# Interface edits in a minibinder against a DNA repair methyltransferase

An arginine on a target helix, surrounded by acidic and aromatic binder side chains, marked the site on the Lactobacillaceae methylated-DNA--[protein]-cysteine S-methyltransferase.

Target: MTTIYYDYLMQDDQKIIVAATDHGICFVGSPNQPLSELTTFMPNHDLLQDPAKLAPVIDQITAYLTHARTTWDLPLDFLVGTPFQQQVWTVLQTIPYGQTVTYNQLATQIGRPTAIRAVASAVGRNPLLMIVPCHRVIRKDGSLGGYRGGLPFKKQLLALEQ

Starting 94-residue minibinder: SSLAEEILGEENLNDFLDQVGFDGLSEKTQSKIMQELQMMARFMKNNPNADAEEMYQEIGQSRPDIDFDDVGMPEEDFGELMYPLFEKAKKRLQ

The predicted pose of the binder on its target:
Amino acid sequence: MTTIYYDYLMQDDQKIIVAATDHGICFVGSPNQPLSELTTFMPNHDLLQDPAKLAPVIDQITAYLTHARTTWDLPLDFLVGTPFQQQVWTVLQTIPYGQTVTYNQLATQIGRPTAIRAVASAVGRNPLLMIVPCHRVIRKDGSLGGYRGGLPFKKQLLALEQ
Amino acid sequence: SSLAEEILGEENLNDFLDQVGFDGLSEKTQSKIMQELQMMARFMKNNPNADAEEMYQEIGQSRPDIDFDDVGMPEEDFGELMYPLFEKAKKRLQ
């Protein structure tokens, strides 16, 4: 059983859970959710709050949220997801800062253009908000679609990246 | 269901159910598959020109959580069996 270390990012009025293992970042949560968001997403793990371990991650996310950073230098540890879901999350990381793609474009880029159902599911189950940039996936008509962090937060992130 | 048969087509629906081995699945999984098919049919009745991206974006978070271990195939393979069912039904509605 892998120990999960966590702490809270505090930026403006937003409190966000950030979690890591010894191998990398495994979870970035939605604004202002209880710790149960993490335990529901990552069941059957010991949790230890460790500000020192999470400080480097929180510094990068804070820099991103304050326009000081557009790329990540962080190891990731996908503790959840089928091989297909992890493939989707890996391809999401290739969407450049300030750009967006549609769900159809994402499915095509993955090499499975008819797997829209599973691609949409994987995008919604992204464990690492912001770092794995599922907020950059939008509907073909330009409307936002869904977002695990909530549509106000998706709108905030897309506006930040303009 | 009667709406699913009406909108998707009985033969198309039965072909899909055969492809996923429907009769051999648990009652819980059968119920969830039929629930999703009804959601698809309802969406298509109300949105005959929509494509698969639009449908899955609209029904996405409301979809039942199907146990793909019970189905015996990965979610992406299941979804790709549903794709031709959607396309055939869309053609019927035109």
């Amino acid at each position: 059983m892998t120990t999960i270390y966590y702490d809270y990012l505090m930026q403006d009025d937003q409190k966000i859970i950030v979690a890591a293992t010894d191998h990398g970042i495994c979870f970035v949560g939605s604004p202002n959710q209880p710790l149960s968001e993490l335990t529901t997403f990552m069941p059957n793990h010991d949790l230890l709050q460790d500000p020192a371990k999470l400080a480097p991650v929180i510094d990068q996310i804070t820099a991103y949220l304050t326009h000081a950073r557009t790329t990540w230098d962080l190891p990731l540890d996908f503790l959840v997801g089928t091989p297909f879901q992890q493939q989707v999350w890996t391809v999401l990381q290739t969407i450049p800062y300030g750009q967006t793609v549609t769900y159809n474009q994402l499915a095509t880029q993955i090499g499975r253009p008819t797997a829209i159902r599973a691609v949409a599911s994987a995008v919604g189950r992204n464990p690492l908000l912001m770092i794995v940039p599922c907020h950059r996936v939008i509907r073909k008509d330009g409307s936002l679609g869904g977002y695990r962090g909530g549509l106000p937060f998706k709108k905030q992130l897309l506006a930040l990246e303009q | 269901s009667s709406l699913a048969e009406e909108i998707l087509g009985e033969e198309n629906l039965n072909d899909f159910l055969d492809q996923v081995g429907f009769d051999g699945l648990s009652e819980k999984t059968q119920s969830k598959i039929m629930q999703e098919l009804q959601m698809m049919a309802r969406f298509m009745k109300n949105n005959p020109n929509a494509d698969a991206e639009e449908m899955y974006q609209e029904i996405g978070q409301s979809r039942p959580d199907i146990d793909f271990d019970d189905v015996g195939m990965p979610e992406e393979d299941f979804g790709e069996l549903m794709y031709p069912l959607f396309e055939k039904a869309k053609k019927r509605l035109q």

That arginine, R117, was accompanied by the target's basic R112, R125, R139 and K140. All structures and binding changes were computed rather than measured, each outcome reflecting a prediction model's assessment of the interface. Each candidate was compared with the parent sequence, the best design so far, and only stabilizing binder edits were carried forward.

## E36D+I66E

Binder E36 formed a salt bridge with target R117, which I66 only grazed. E36D+I66E was predicted to destabilize the complex greatly, and no reliable pose emerged. The shorter aspartate may have fallen short of R117, although neither edit was tested alone.

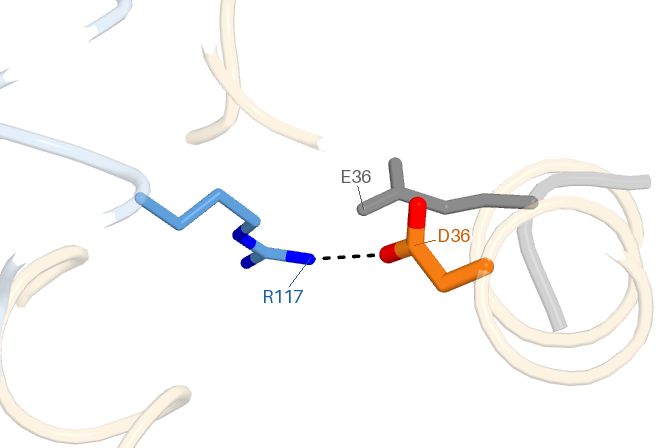
E36D beside target R117, with the old side chain gray, the new one orange and target residues blue. Dashes in these pictures mark polar contacts in a single prediction; a bond that most other predictions lack is treated as absent in the text.

## Y56K+E76D

Binder Y56 lay against target R117, and E76 against target F84 and R112. A large destabilization was predicted for Y56K+E76D, with the binder's placement uncertain. Lysine may have repelled R117, while aspartate offered less reach.

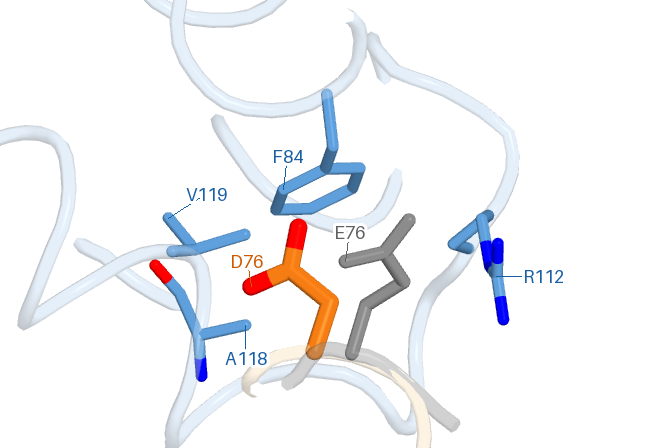
E76D overlaid on the parent pose, with target F84, R112, A118 and V119.

## R63M+F68K

Binder R63 rested on target R117 despite their like charges, and F68 brushed the same arginine. R63M+F68K was predicted to destabilize the complex severely. The M63 backbone hydrogen-bonded to target R125, while binder D51 and E53 lost their links to target K140, suggesting that the binder had shifted.

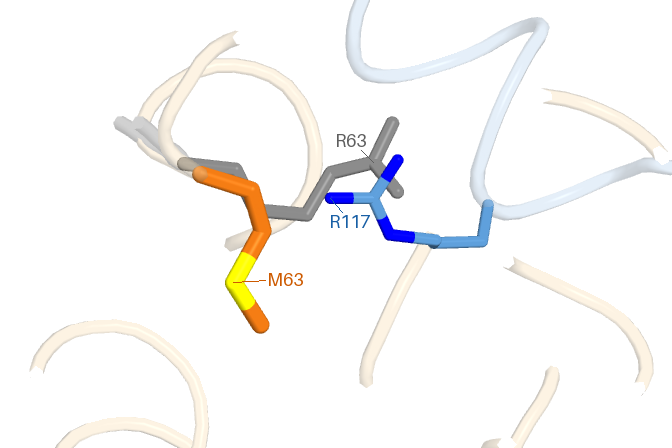
R63M near target R117, with the parent binder overlaid on the new pose.

## E80F

Binder E80 paired with target R112 and contacted T114 and A115. On its own, E80F was predicted to destabilize the complex sharply. No dependable pose remained, plausibly because phenylalanine put a bulky, neutral ring where R112 favored an acid.

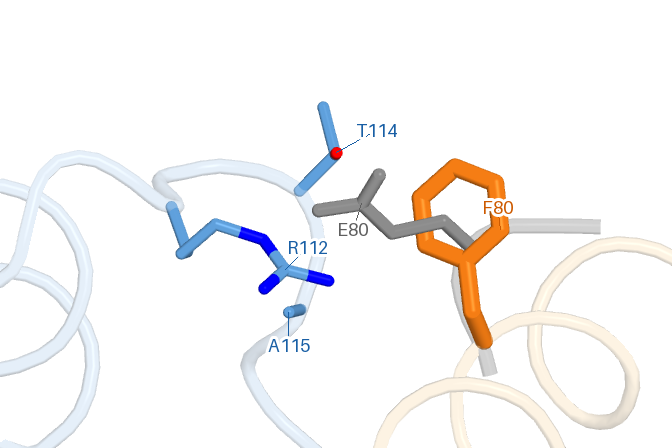
E80F with target R112, T114 and A115.

## Q57E

Binder Q57 hydrogen-bonded to target Y103 and lay against R139. Q57E was predicted to destabilize the complex. E57 kept those contacts and added target G145 and G146, but binder E53 lost hydrogen bonds to target N104 and K140. Another negative charge one helical turn from E53 may have displaced it.

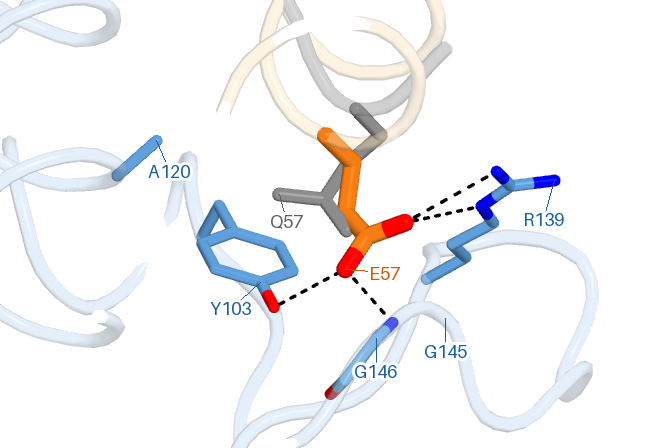
Q57E with target Y103, R139, G145 and G146.

## G79E

Binder G79 made only glancing contact with target T114 and R117. For G79E, the prediction was a much less stable complex with no settled pose. Glutamate was probably too large for this close approach between the chains.

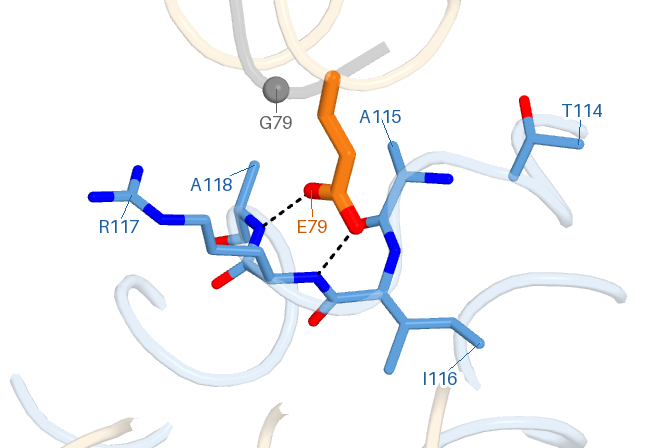
G79E beside target T114 through A118.

## E76V+F78E

Binder E76 contacted target F84 and R112, while F78 leaned on target R117. E76V+F78E was predicted to destabilize the complex markedly, leaving the binding geometry unresolved. Lost packing at either position could have been responsible.

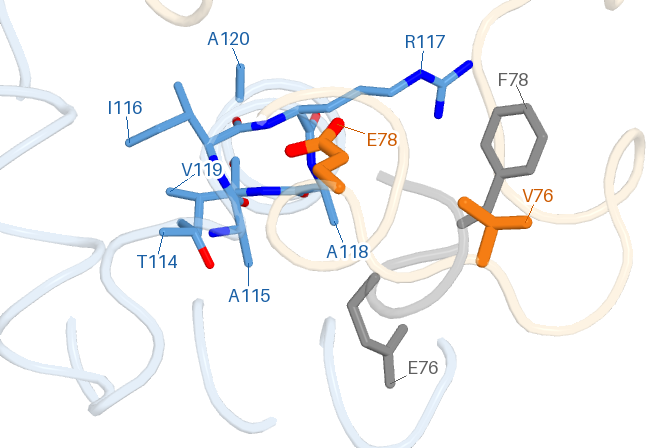
E76V+F78E overlaid on the parent pose, with target T114 through A120.

## F68L+F78Y

Both binder phenylalanines bordered target R117, F78 closely and F68 marginally. F68L+F78Y was predicted to destabilize the complex greatly. Without a trustworthy pose, contacts could not explain why such conservative edits cost so much.

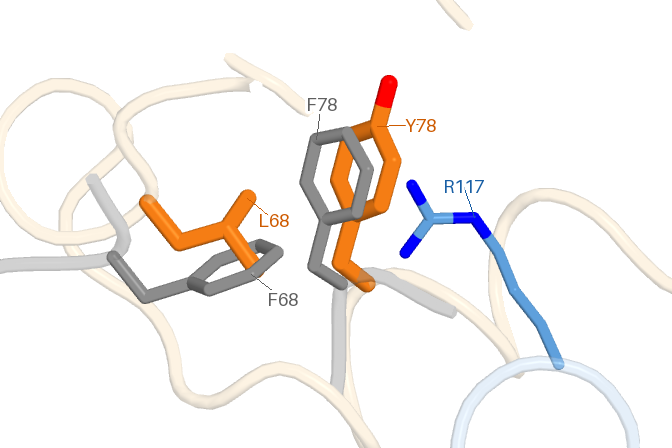
F68L+F78Y around target R117.

## G79S

Binder G79, lacking a side chain, scarcely reached target T114 and R117. G79S was predicted to stabilize the complex and entered the parent sequence. S79 fitted against target A115, R117 and A118, hydrogen-bonding to the backbone of the last two. Serine was apparently small enough to place a polar group where glutamate could not.

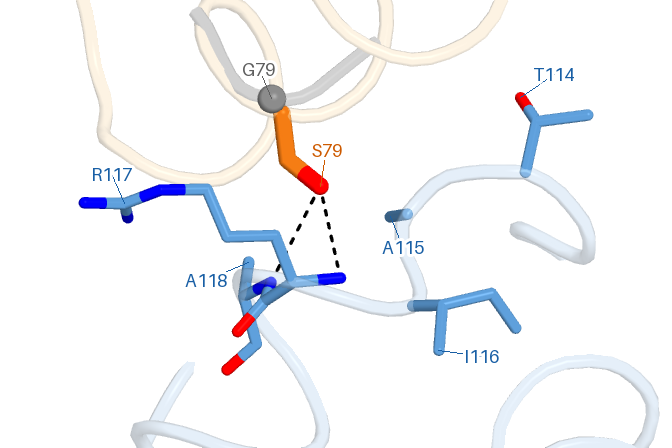
G79S beside target T114 through A118.

## Q57H+R63P

Binder Q57 contacted target Y103 and R139, and R63 still sat against target R117. The prediction for Q57H+R63P was a more stable complex, and both edits were kept. H57 retained both neighbors and hydrogen-bonded to the target I138 backbone, P63 rested on R117, and binder Q61 gained a hydrogen bond to Y103. Relief of charge repulsion and better packing may both have contributed.

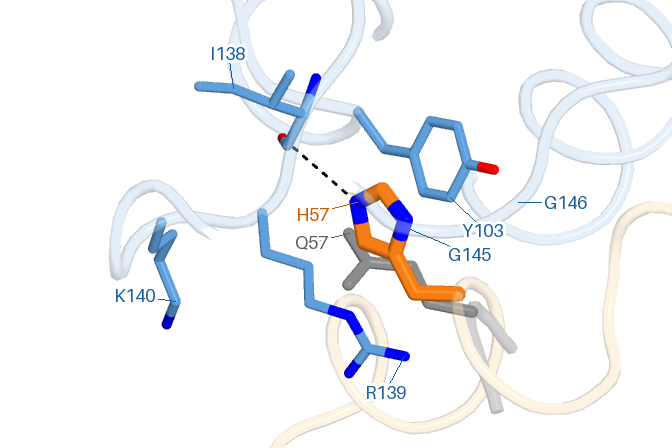
Q57H with target Y103, I138, R139 and G145.

## E53W+E58Y

Binder E53 hydrogen-bonded to target T102 and N104, and E58 paired with target R139. E53W+E58Y was predicted to leave stability about unchanged and was not retained. W53 kept a hydrogen bond to N104 and spread over target A107, I116, V119 and A120. Y58 made no lasting contact, but binder E54 took over the R139 salt bridge, so gains and losses may have cancelled.

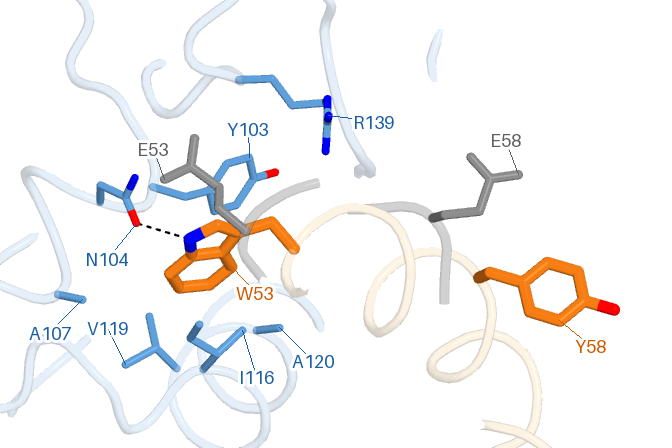
E53W+E58Y with target Y103, N104, I116 and R139.

## D51G+E58M

Binder D51 and E58 formed salt bridges with target K140 and R139, respectively. D51G+E58M was predicted to destabilize the complex. Neither new residue engaged the target steadily, and binder H57 lost its packing against target I138. Removing both acids without compensation probably loosened the hold on this basic loop.

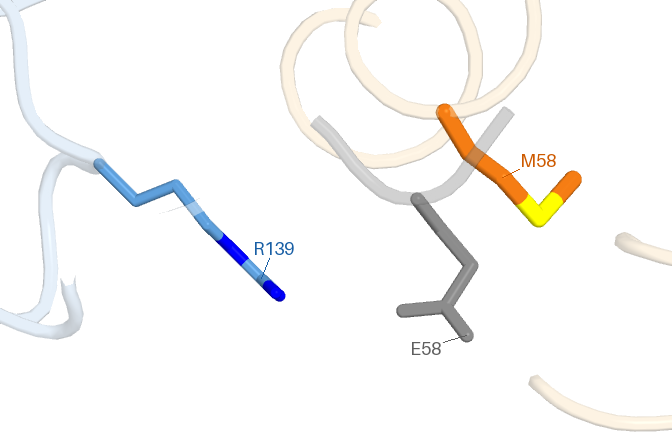
E58M beside target R139.

## P63D+E76V

Binder P63 touched target R117, and E76 lay against target F84 and R112. Severe destabilization was predicted for P63D+E76V, with no credible pose. Every candidate replacing E76 had fared similarly, suggesting that its packing mattered, though each carried a second edit.

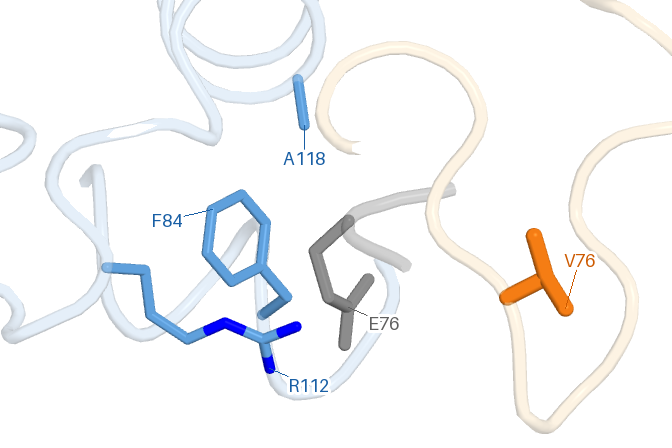
E76V overlaid on the parent pose, with target F84, R112 and A118.

## E75N+F78G

Binder E75 paired with target R117 and hydrogen-bonded to S121, while F78 flanked R117. E75N+F78G was predicted to destabilize the complex strongly, and the binder could not be placed reliably. R117 presumably lost both a countercharge and an aromatic neighbor.

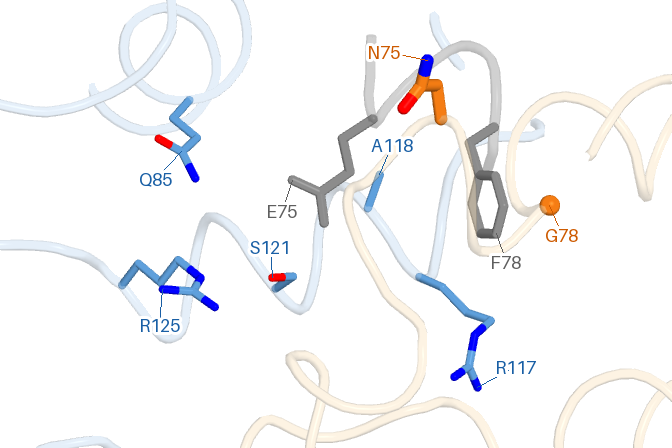
E75N+F78G with target R117, A118, S121 and R125.

## E58D

Binder E58 formed a salt bridge with target R139. With E58D, predicted stability stayed about the same, and the parent sequence stood. D58 preserved the bridge, suggesting that either acid could reach R139.

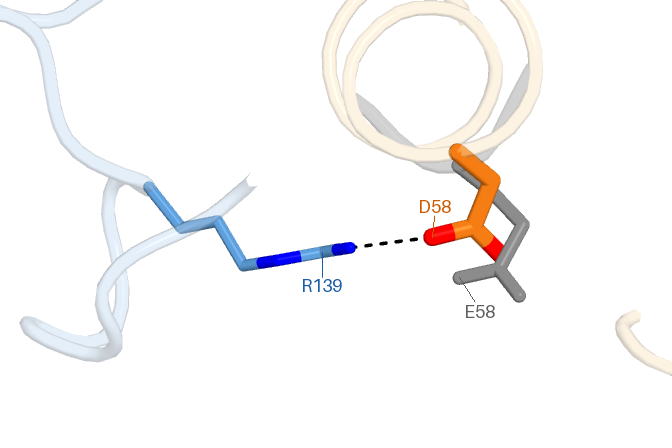
E58D beside target R139.

## E53I+P64I

Binder E53 contacted target T102, Y103 and N104, whereas P64 skimmed target R117. E53I+P64I was predicted to destabilize the complex greatly. I53 touched target Y103 and I116 without hydrogen bonds, and the I64 backbone bonded to R117. Losing the N104 bond, which both glutamate and tryptophan supplied, may have contributed.

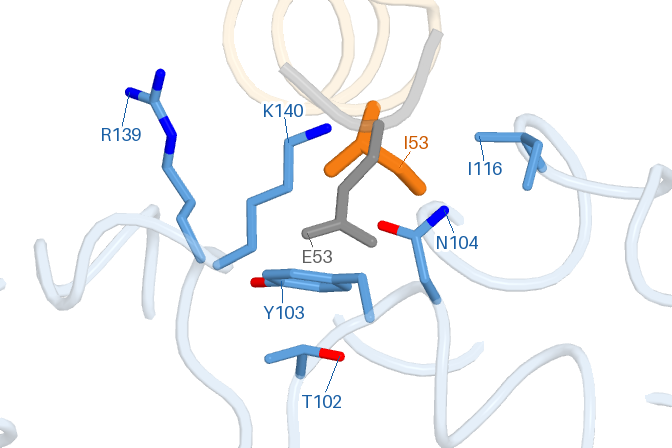
E53I with target T102, Y103, N104 and I116.

## E53S+S79W

Binder E53 hydrogen-bonded to target T102 and N104, and S79 to the target backbone at R117 and A118. E53S+S79W brought a large predicted destabilization and no well-defined pose. Tryptophan probably overfilled the space at 79, and serine may have been too short at 53.

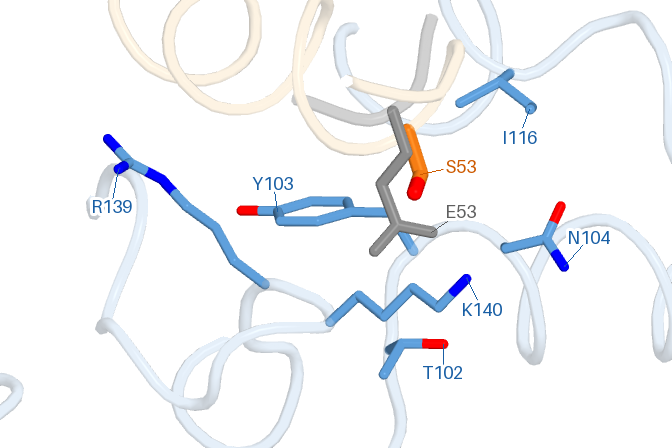
E53S with target T102, Y103, N104 and I116.

## G24S+E54D

Binder G24 had no persistent target contact, and E54 only brushed target R139. G24S+E54D was predicted to stabilize the complex, and both edits were kept. S24 stayed off the interface and D54 grazed target R139 and K140, which did not explain the gain. New backbone hydrogen bonds, linking binder E53 to target Y103 and binder P64 to target R117, suggested an indirect effect.

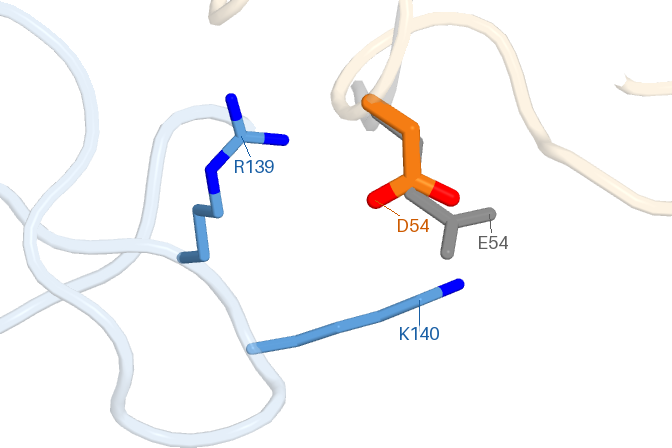
E54D with target R139 and K140.

## G24S+E54D+Q57H+R63P+G79S

The best design combined these edits and was predicted to form a far more stable complex than the starting design, with a confidently modelled interface.

Final sequence: SSLAEEILGEENLNDFLDQVGFDSLSEKTQSKIMQELQMMARFMKNNPNADAEDMYHEIGQSPPDIDFDDVGMPEEDFSELMYPLFEKAKKRLQ

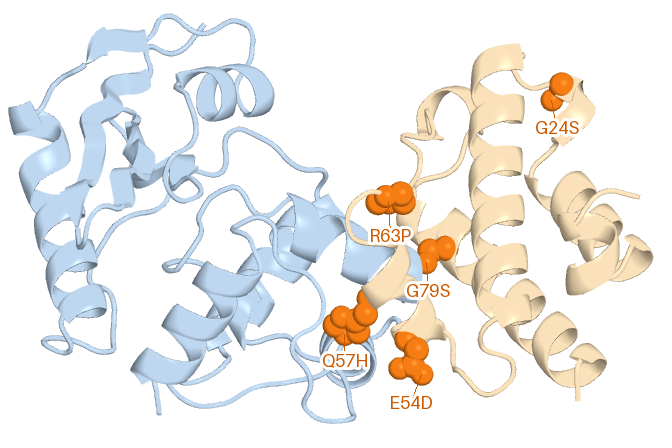
The final complex, with the target pale blue, the binder pale orange and side chains differing from the start as orange spheres.

The predictions favored a binder that surrounded target R117 with glutamates at 36 and 75, aromatic rings at 56 and 78, and an uncharged proline at 63, although this evidence came from paired edits. Single edits gave the clearest preferences: a small hydrogen-bonding serine at 79 against the target backbone, and glutamate over phenylalanine at 80, facing target R112.

Elsewhere, the favored binder kept E76 against target F84 and R112, a side chain at 53 able to hydrogen-bond to target N104, and histidine at 57 between target Y103 and R139. Acids at 51, 65 and 77 met target K140, R125 and R112. The predictions argued against large residues at 79, glutamate at 57, disturbing the aromatic packing around R117, and removing the acids at 51 and 58 together. Even on this basic surface, extra negative charge was no substitute for fit.